Q: What is the target?

A: A response regulator receiver protein from unclassified Candidatus Dadabacteria, possibly just one domain of it.

Q: Where does this antibody Fv meet it?
Target: MAGTNQYPKIIVVLDDLFFSSKIKEAAKSLDLNLEFTKNTNGLIQKLKSEKPSLIIFDLNSKACNPLESIKEIKSLPDLNNIPILGYLSHIQTDLKDEAVKAGCDLVLPRSKFSKDLKEILTKYLTQKGQYST
Starting design: VH: DVQLQESGPSLVKPSQTLSLTCSVTGDSITNHRWSWIRKFPGNRLEYMGYVFNKDDTSYNPSLKSRISITRDTSKNQYYLDLNSVTTEDTATYYCANRLSEYWGQGTLVTVSA VL: DIVLTQSPATLSVTPGNSVSLSCRASQSVEVLLHWYQQKSHESPRLLIKYGETRASGIPSRFRGRGRGTRFRLSINSVETEDFGMYFCQQLLSSHSTFGGGTKLEIK

The predicted pose of the binder on its target:
Amino acid sequence: MAGTNQYPKIIVVLDDLFFSSKIKEAAKSLDLNLEFTKNTNGLIQKLKSEKPSLIIFDLNSKACNPLESIKEIKSLPDLNNIPILGYLSHIQTDLKDEAVKAGCDLVLPRSKFSKDLKEILTKYLTQKGQYST
Amino acid sequence: DVQLQESGPSLVKPSQTLSLTCSVTGDSITNHRWSWIRKFPGNRLEYMGYVFNKDDTSYNPSLKSRISITRDTSKNQYYLDLNSVTTEDTATYYCANRLSEYWGQGTLVTVSA
Amino acid sequence: DIVLTQSPATLSVTPGNSVSLSCRASQSVEVLLHWYQQKSHESPRLLIKYGETRASGIPSRFRGRGRGTRFRLSINSVETEDFGMYFCQQLLSSHSTFGGGTKLEIK
Repeated sequence: MAGTNQYPKIIVVLDDLFFSSKIKEAAKSLDLNLEFTKNTNGLIQKLKSEKPSLIIFDLNSKACNPLESIKEIKSLPDLNNIPILGYLSHIQTDLKDEAVKAGCDLVLPRSKFSKDLKEILTKYLTQKGQYST
Repeated sequence: DVQLQESGPSLVKPSQTLSLTCSVTGDSITNHRWSWIRKFPGNRLEYMGYVFNKDDTSYNPSLKSRISITRDTSKNQYYLDLNSVTTEDTATYYCANRLSEYWGQGTLVTVSA
Repeated sequence: DIVLTQSPATLSVTPGNSVSLSCRASQSVEVLLHWYQQKSHESPRLLIKYGETRASGIPSRFRGRGRGTRFRLSINSVETEDFGMYFCQQLLSSHSTFGGGTKLEIK
């Protein structure tokens, strides 16, 4: 393919400064293009203009309304093939079930997401035929 | 596709500075981090360092006092300067992106009196 | 420095047989390890990214496995074009390092 930027774009929806710093560090080691947002106003238009390879939600964010955003993204034919990963506190099994029903493609406990962050990111960016074809 | 091409002298005298250019086509050099890697006689590979900008550059500690990697975005080129060379710096020099996915064809540089 | 130790140094194989090459790291590199093939007078060719993902255009007979400190490259049914040098590289730190290589040669 022609000489375009080959670093995949990832959009991260969260409002936790500690966790955003951890994700930023991992992305730098993988040369990934990250964009953080804590405001989901205009998120759909952003996704249409700059279609990312992955969207990550902090499912515990009260300010980001993650379940509503996930449902909306998955209802749109031009966006519903974008992989969506969510993380949450491991004790919130009802929220996990709700996230899966909303269309979240992978839901992880925060501790596992944090522990395996680089491995998880590489699998979404290199896995053939499951999320990006 | 991104293509990388090394250029510079094939012979350098001891104590001089080895200066190489990597010309990048197919993408802007501002979109990636770019590295130099060398291969010694005997098949040993050494990662020399990378450049992105003046605040995001890293050098192999064994070369830190002698190495500079810089870029010129207007020419879409980046450069290796290695000071005070000795015969032990004789190697094939490659340009590559930081994650070593794209490589130039390599250029042999001999350091000899 | 993260030291990568490749073994064996030389591996002789009859075409059609399968081989496995080892790369051990002095400390965990998580999954940030690449494998390369280099034939005489050529640039290194990326085979496997991040421990297990084949690079574009790499035949399925090449398989990578591992994480942490121990990685393996397997070649099923070796073909005559597979002979050459094989290197591993860690990318965990900004100071990347390579293994010493394994020479794959015809038996």

A: At the helices around target S29 and T122, and at nearby loops. Numbering is sequential along each chain. All structures and outcomes here are computed, and none is measured.

Q: What does heavy L99M do? This CDR-H3 leucine rests against target D31.

A: The candidate is a poorer predicted binder. No reliable pose emerges, so a preference for branched leucine over flexible methionine is only a guess.

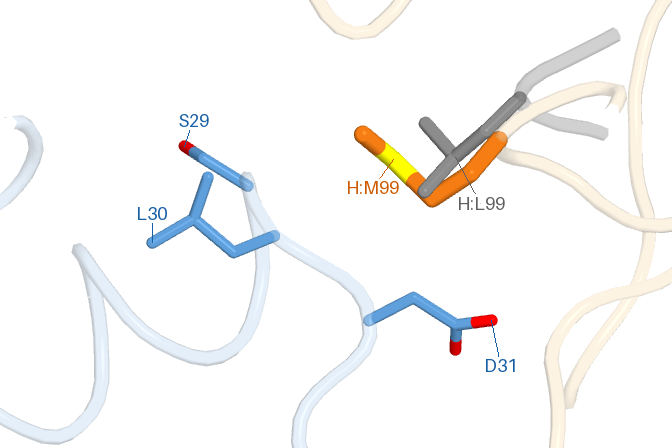
Heavy L99M near target S29, L30 and D31, with the old side chain gray, the new one orange and the target blue. In every panel, a dashed line is a polar contact in that particular model; only those that persist from model to model count as bonds in the text.

Q: And heavy R98K with light V31F? The arginine pairs with target D31 and hydrogen-bonds to the K28 and S29 backbone; the valine touches target E119.

A: It comes out far behind in the prediction, without a dependable pose. Lysine may not reproduce arginine's hydrogen bonds, or phenylalanine may be too bulky.

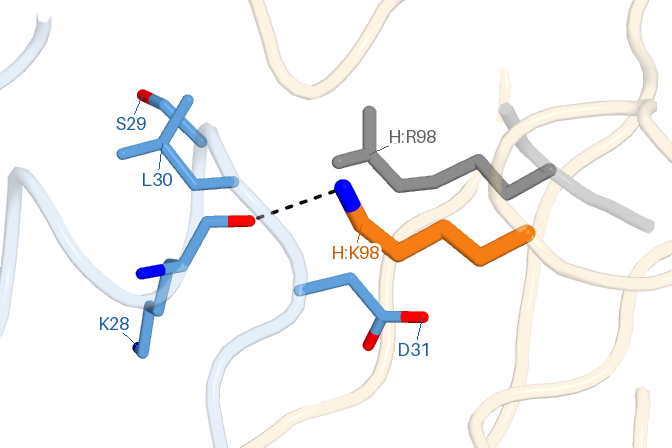
Heavy R98K beside target K28, S29, L30 and D31.

Q: Heavy D27, in CDR-H1, grazes target G3, T4 and N5. What about D27E?

A: Predicted affinity is essentially unchanged. Glutamate keeps the charge and only brushes N5. The starting design remains the current lead.

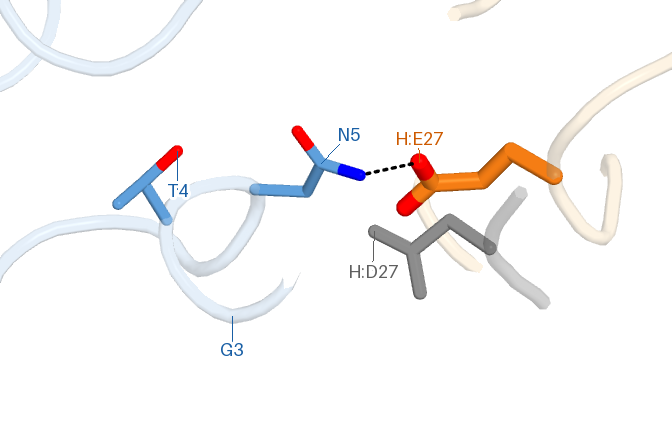
Heavy D27E near target G3, T4 and N5.

Q: What about light T53Y, where the CDR-L2 threonine hardly reaches target T126?

A: It is expected to enhance affinity and becomes the current lead. The larger ring lies against target T126 and Y131, apparently outweighing a lost salt bridge between light R67 and target D116.

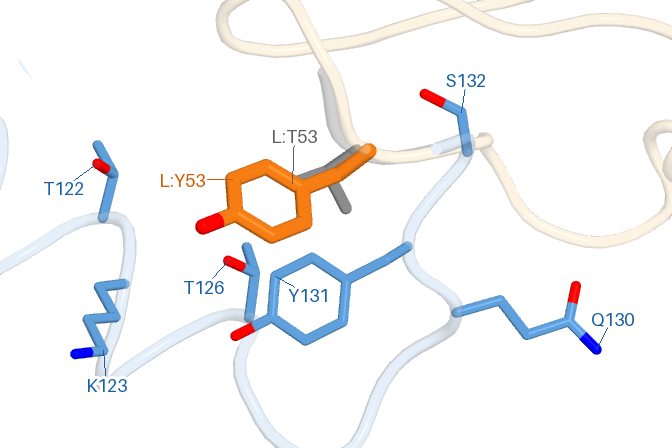
Light T53Y with target T122, T126 and Y131.

Q: How do heavy D27Y and H32R fare? The aspartate now contacts target N5; the histidine bonds to N5's backbone and touches Q6 and Y7.

A: The pair comes out ahead in the prediction, and both are kept. Heavy Y27 meets target Q6 and Y7, and heavy R32 meets Y7, though heavy R98 loses its bonds to target K28 and D31. Better packing on this loop may help, but neither mutation can be credited alone.

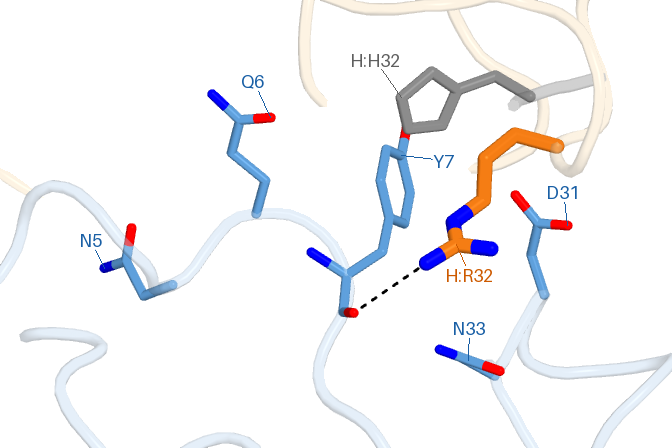
Heavy H32R beside target N5, Q6, Y7 and D31.

Q: And heavy L99E with light L32M? The heavy leucine touches target D31; the light one skims target L30, K118 and T122.

A: This candidate is less likely to bind, by the model. Methionine settles against target S29, L30 and K118, but glutamate puts a negative charge beside D31. Repulsion may contribute, although neutral methionine also fares poorly at heavy 99.

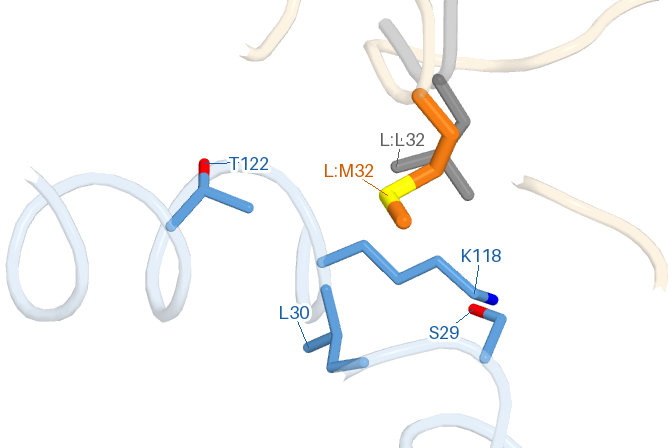
Light L32M among target S29, L30, K118 and T122.

Q: Light E30 forms a salt bridge with target K118, and light Y53 leans on target T126. What of E30W plus Y53Q?

A: Together they are expected to reduce affinity. The pose shifts, with tryptophan covering target K118, E119 and T122 and glutamine scarcely reaching T126. Lost packing at light 53 or added bulk at light 30 could be responsible.

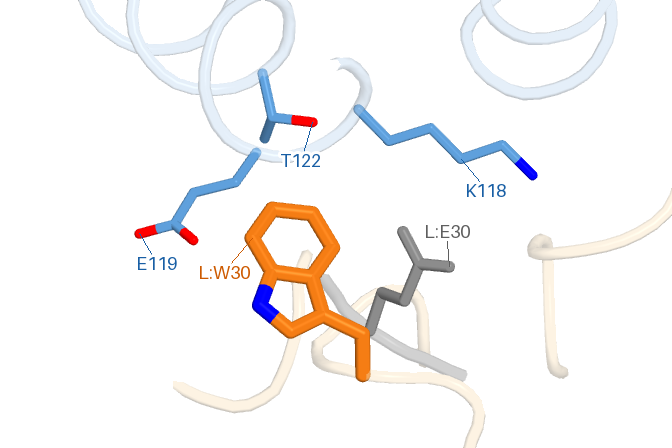
Light E30W beside target K118, E119 and T122.

Q: What about light Y50F and Y53R? The first tyrosine contacts target L30, T122 and T126, the second just T126.

A: This is a better predicted binder and becomes the current lead. In a shifted pose, phenylalanine keeps target L30 and T122, while arginine hydrogen-bonds to T122's side chain and backbone. Heavy R32 also reaches the target Q130 backbone. These bonds plausibly help, but the mutations' shares are unknown.

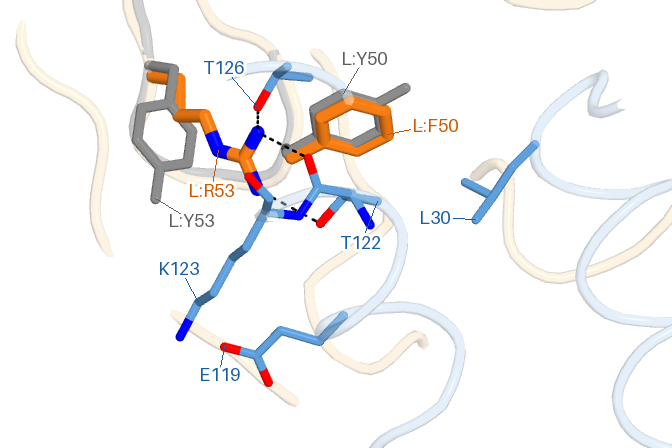
Light Y53R and Y50F near target L30, T122 and T126, with the old binder overlaid on the new pose.

Q: And heavy R32I with light L32Y? The arginine touches target Y7, P8 and Y131, pairs with D31 and bonds to the Q130 backbone. The leucine touches target K118.

A: It is a much poorer predicted binder, with no trustworthy pose. Isoleucine lacks arginine's reach and charge, and tyrosine may crowd the helix; either could matter.

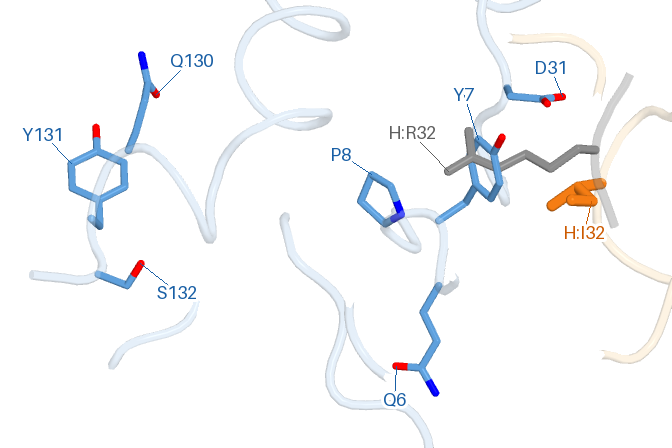
Heavy R32I near target Y7, P8, D31, Q130 and Y131.

Q: What if that same arginine alone changes, as heavy R32K?

A: The prediction stays about level, and arginine is retained. Lysine still lies against target Y7 and Y131 without the salt bridge or backbone bond. A long, positive side chain may matter more than those particular bonds.

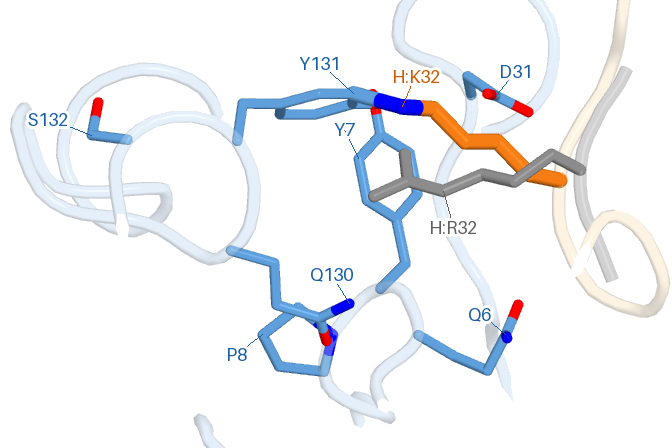
Heavy R32K near target Y7, P8, D31, Q130 and Y131.

Q: Heavy D56, in CDR-H2, sits against target K28. What does D56Y do?

A: It is expected to reduce affinity sharply. No credible pose results, but losing an acid beside a lysine, or forcing in a ring, could explain it.

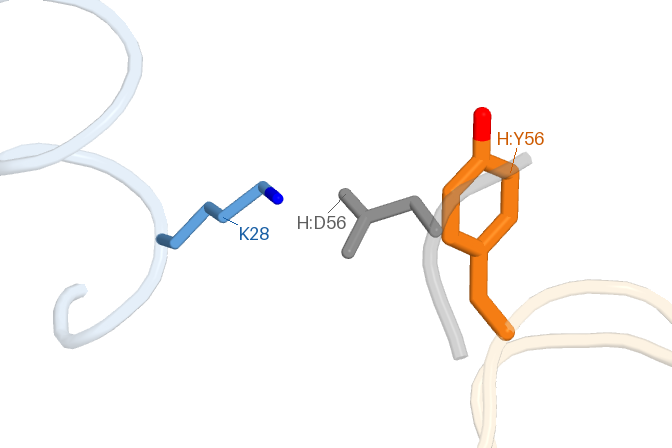
Heavy D56Y beside target K28.

Q: And heavy D56E at that K28 contact, with heavy F52L, whose phenylalanine has no stable contact?

A: Predicted binding hardly moves, so neither is kept. Glutamate still touches target K28, and leucine finds no steady partner. Either acid seems acceptable here.

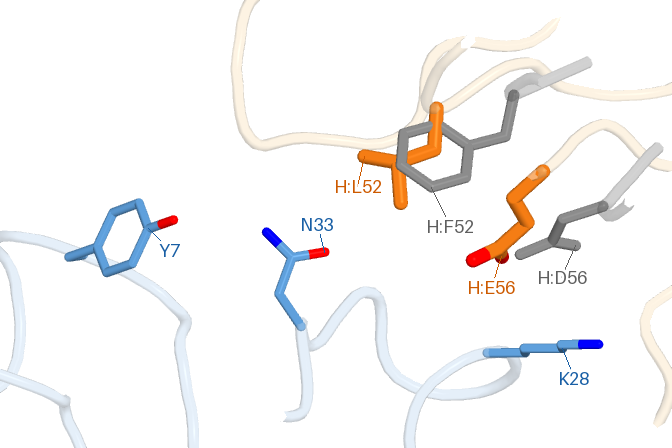
Heavy D56E and F52L with target Y7, K28 and N33.

Q: What about light V31N, replacing the CDR-L1 valine against target E119?

A: The candidate is more likely to bind, by the model, and becomes the current lead. Asparagine keeps that contact and hydrogen-bonds to target T122, while light R53 releases T122's side chain. A small polar residue seems to suit this polar helix face.

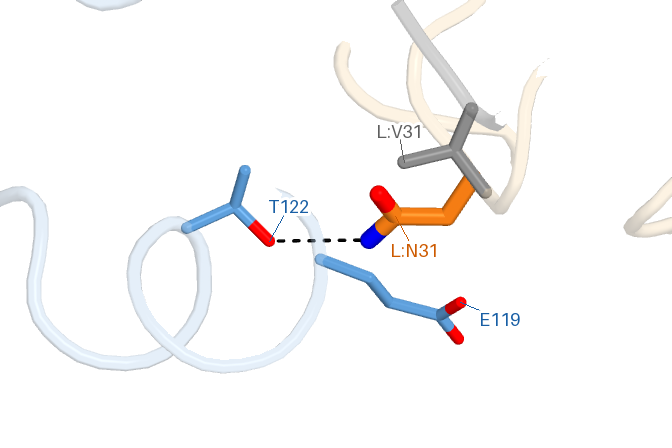
Light V31N beside target E119 and T122.

Q: And heavy Y102V with light F50N? The tyrosine rests on target Y131, the phenylalanine on target T122 and L125.

A: The pair falls far behind in the prediction. The pose moves, valine has no lasting contact, and asparagine only grazes T122. Removing both rings probably costs too much packing, though their separate effects are unknown.

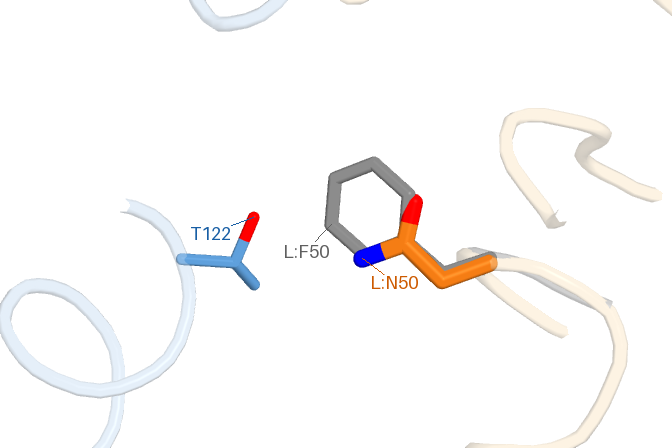
Light F50N near target T122, with the old binder overlaid on the new pose.

Q: What of heavy S28L with light R53H? The serine's backbone bonds to target N5; the arginine bonds to the target T122 backbone and touches Q127.

A: They are expected to reduce affinity. Leucine makes no stable contact, and histidine rests on target T126 instead. The lost hydrogen bonds may be the cause, on either chain.

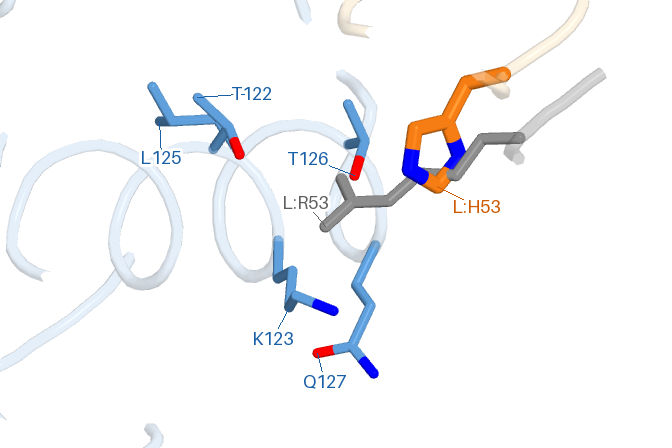
Light R53H near target T122, T126 and Q127.

Q: Light E30 now touches target E119 and bonds to its backbone, close to the negative charges of D116 and E119. What does E30Q do?

A: It comes out about even in the prediction and is not kept. Glutamine preserves the E119 contacts, removes the like charge and bonds to the target K115 backbone. The contacts don't explain why that brings no gain.

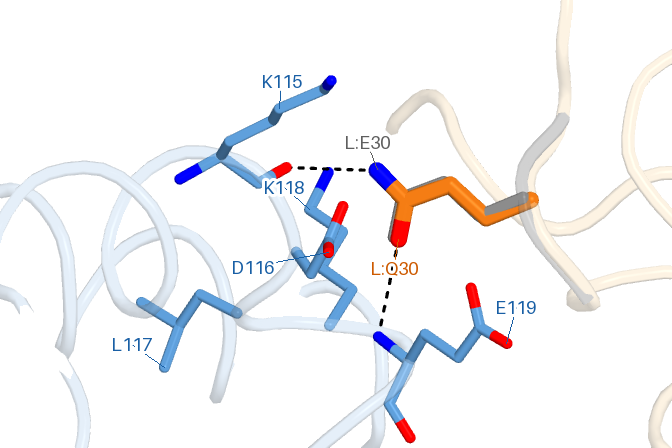
Light E30Q beside target K115, D116 and E119.

Q: Which design is best overall?

A: The one with heavy D27Y and H32R and light V31N, Y50F and T53R. It is a far better predicted binder than the start, with a confidently modelled interface.
Final design: VH: DVQLQESGPSLVKPSQTLSLTCSVTGYSITNRRWSWIRKFPGNRLEYMGYVFNKDDTSYNPSLKSRISITRDTSKNQYYLDLNSVTTEDTATYYCANRLSEYWGQGTLVTVSA VL: DIVLTQSPATLSVTPGNSVSLSCRASQSVENLLHWYQQKSHESPRLLIKFGERRASGIPSRFRGRGRGTRFRLSINSVETEDFGMYFCQQLLSSHSTFGGGTKLEIK

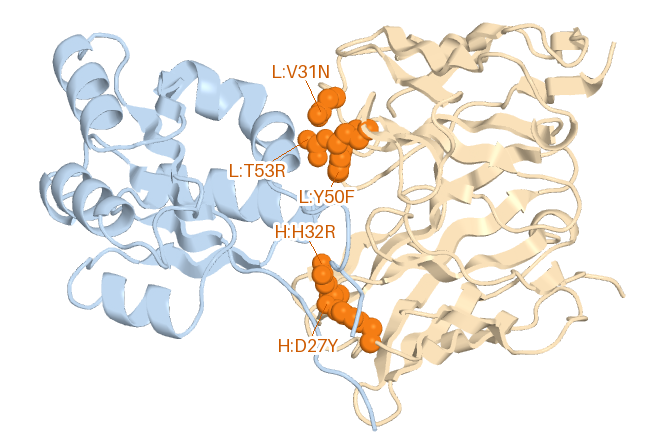
The final complex, with the target pale blue, the binder pale orange and side chains that differ from the start as orange spheres.

Q: What does this target want from a binder?

A: The predictions favor packing around target Y7 and Y131, supplied by tyrosines at heavy 27 and 102 and a long, positive residue at heavy 32. Around target K28 to D31, they favor arginines at heavy 33 and 98, leucine at heavy 99 and an acid at heavy 56.

Along the helix bearing target E119 and T122, they favor a small hydrogen-bonding residue at light 31, a ring at light 50 and arginine at light 53, with light R67 pairing with E119. Light 30 accepts glutamate or glutamine.

They argue against methionine at heavy 99 and tyrosine at heavy 56. Less certainly, since these come only from paired mutations, they discourage an acid beside target D31, large rings at light 30 to 32, and removing the rings at heavy 102 and light 50.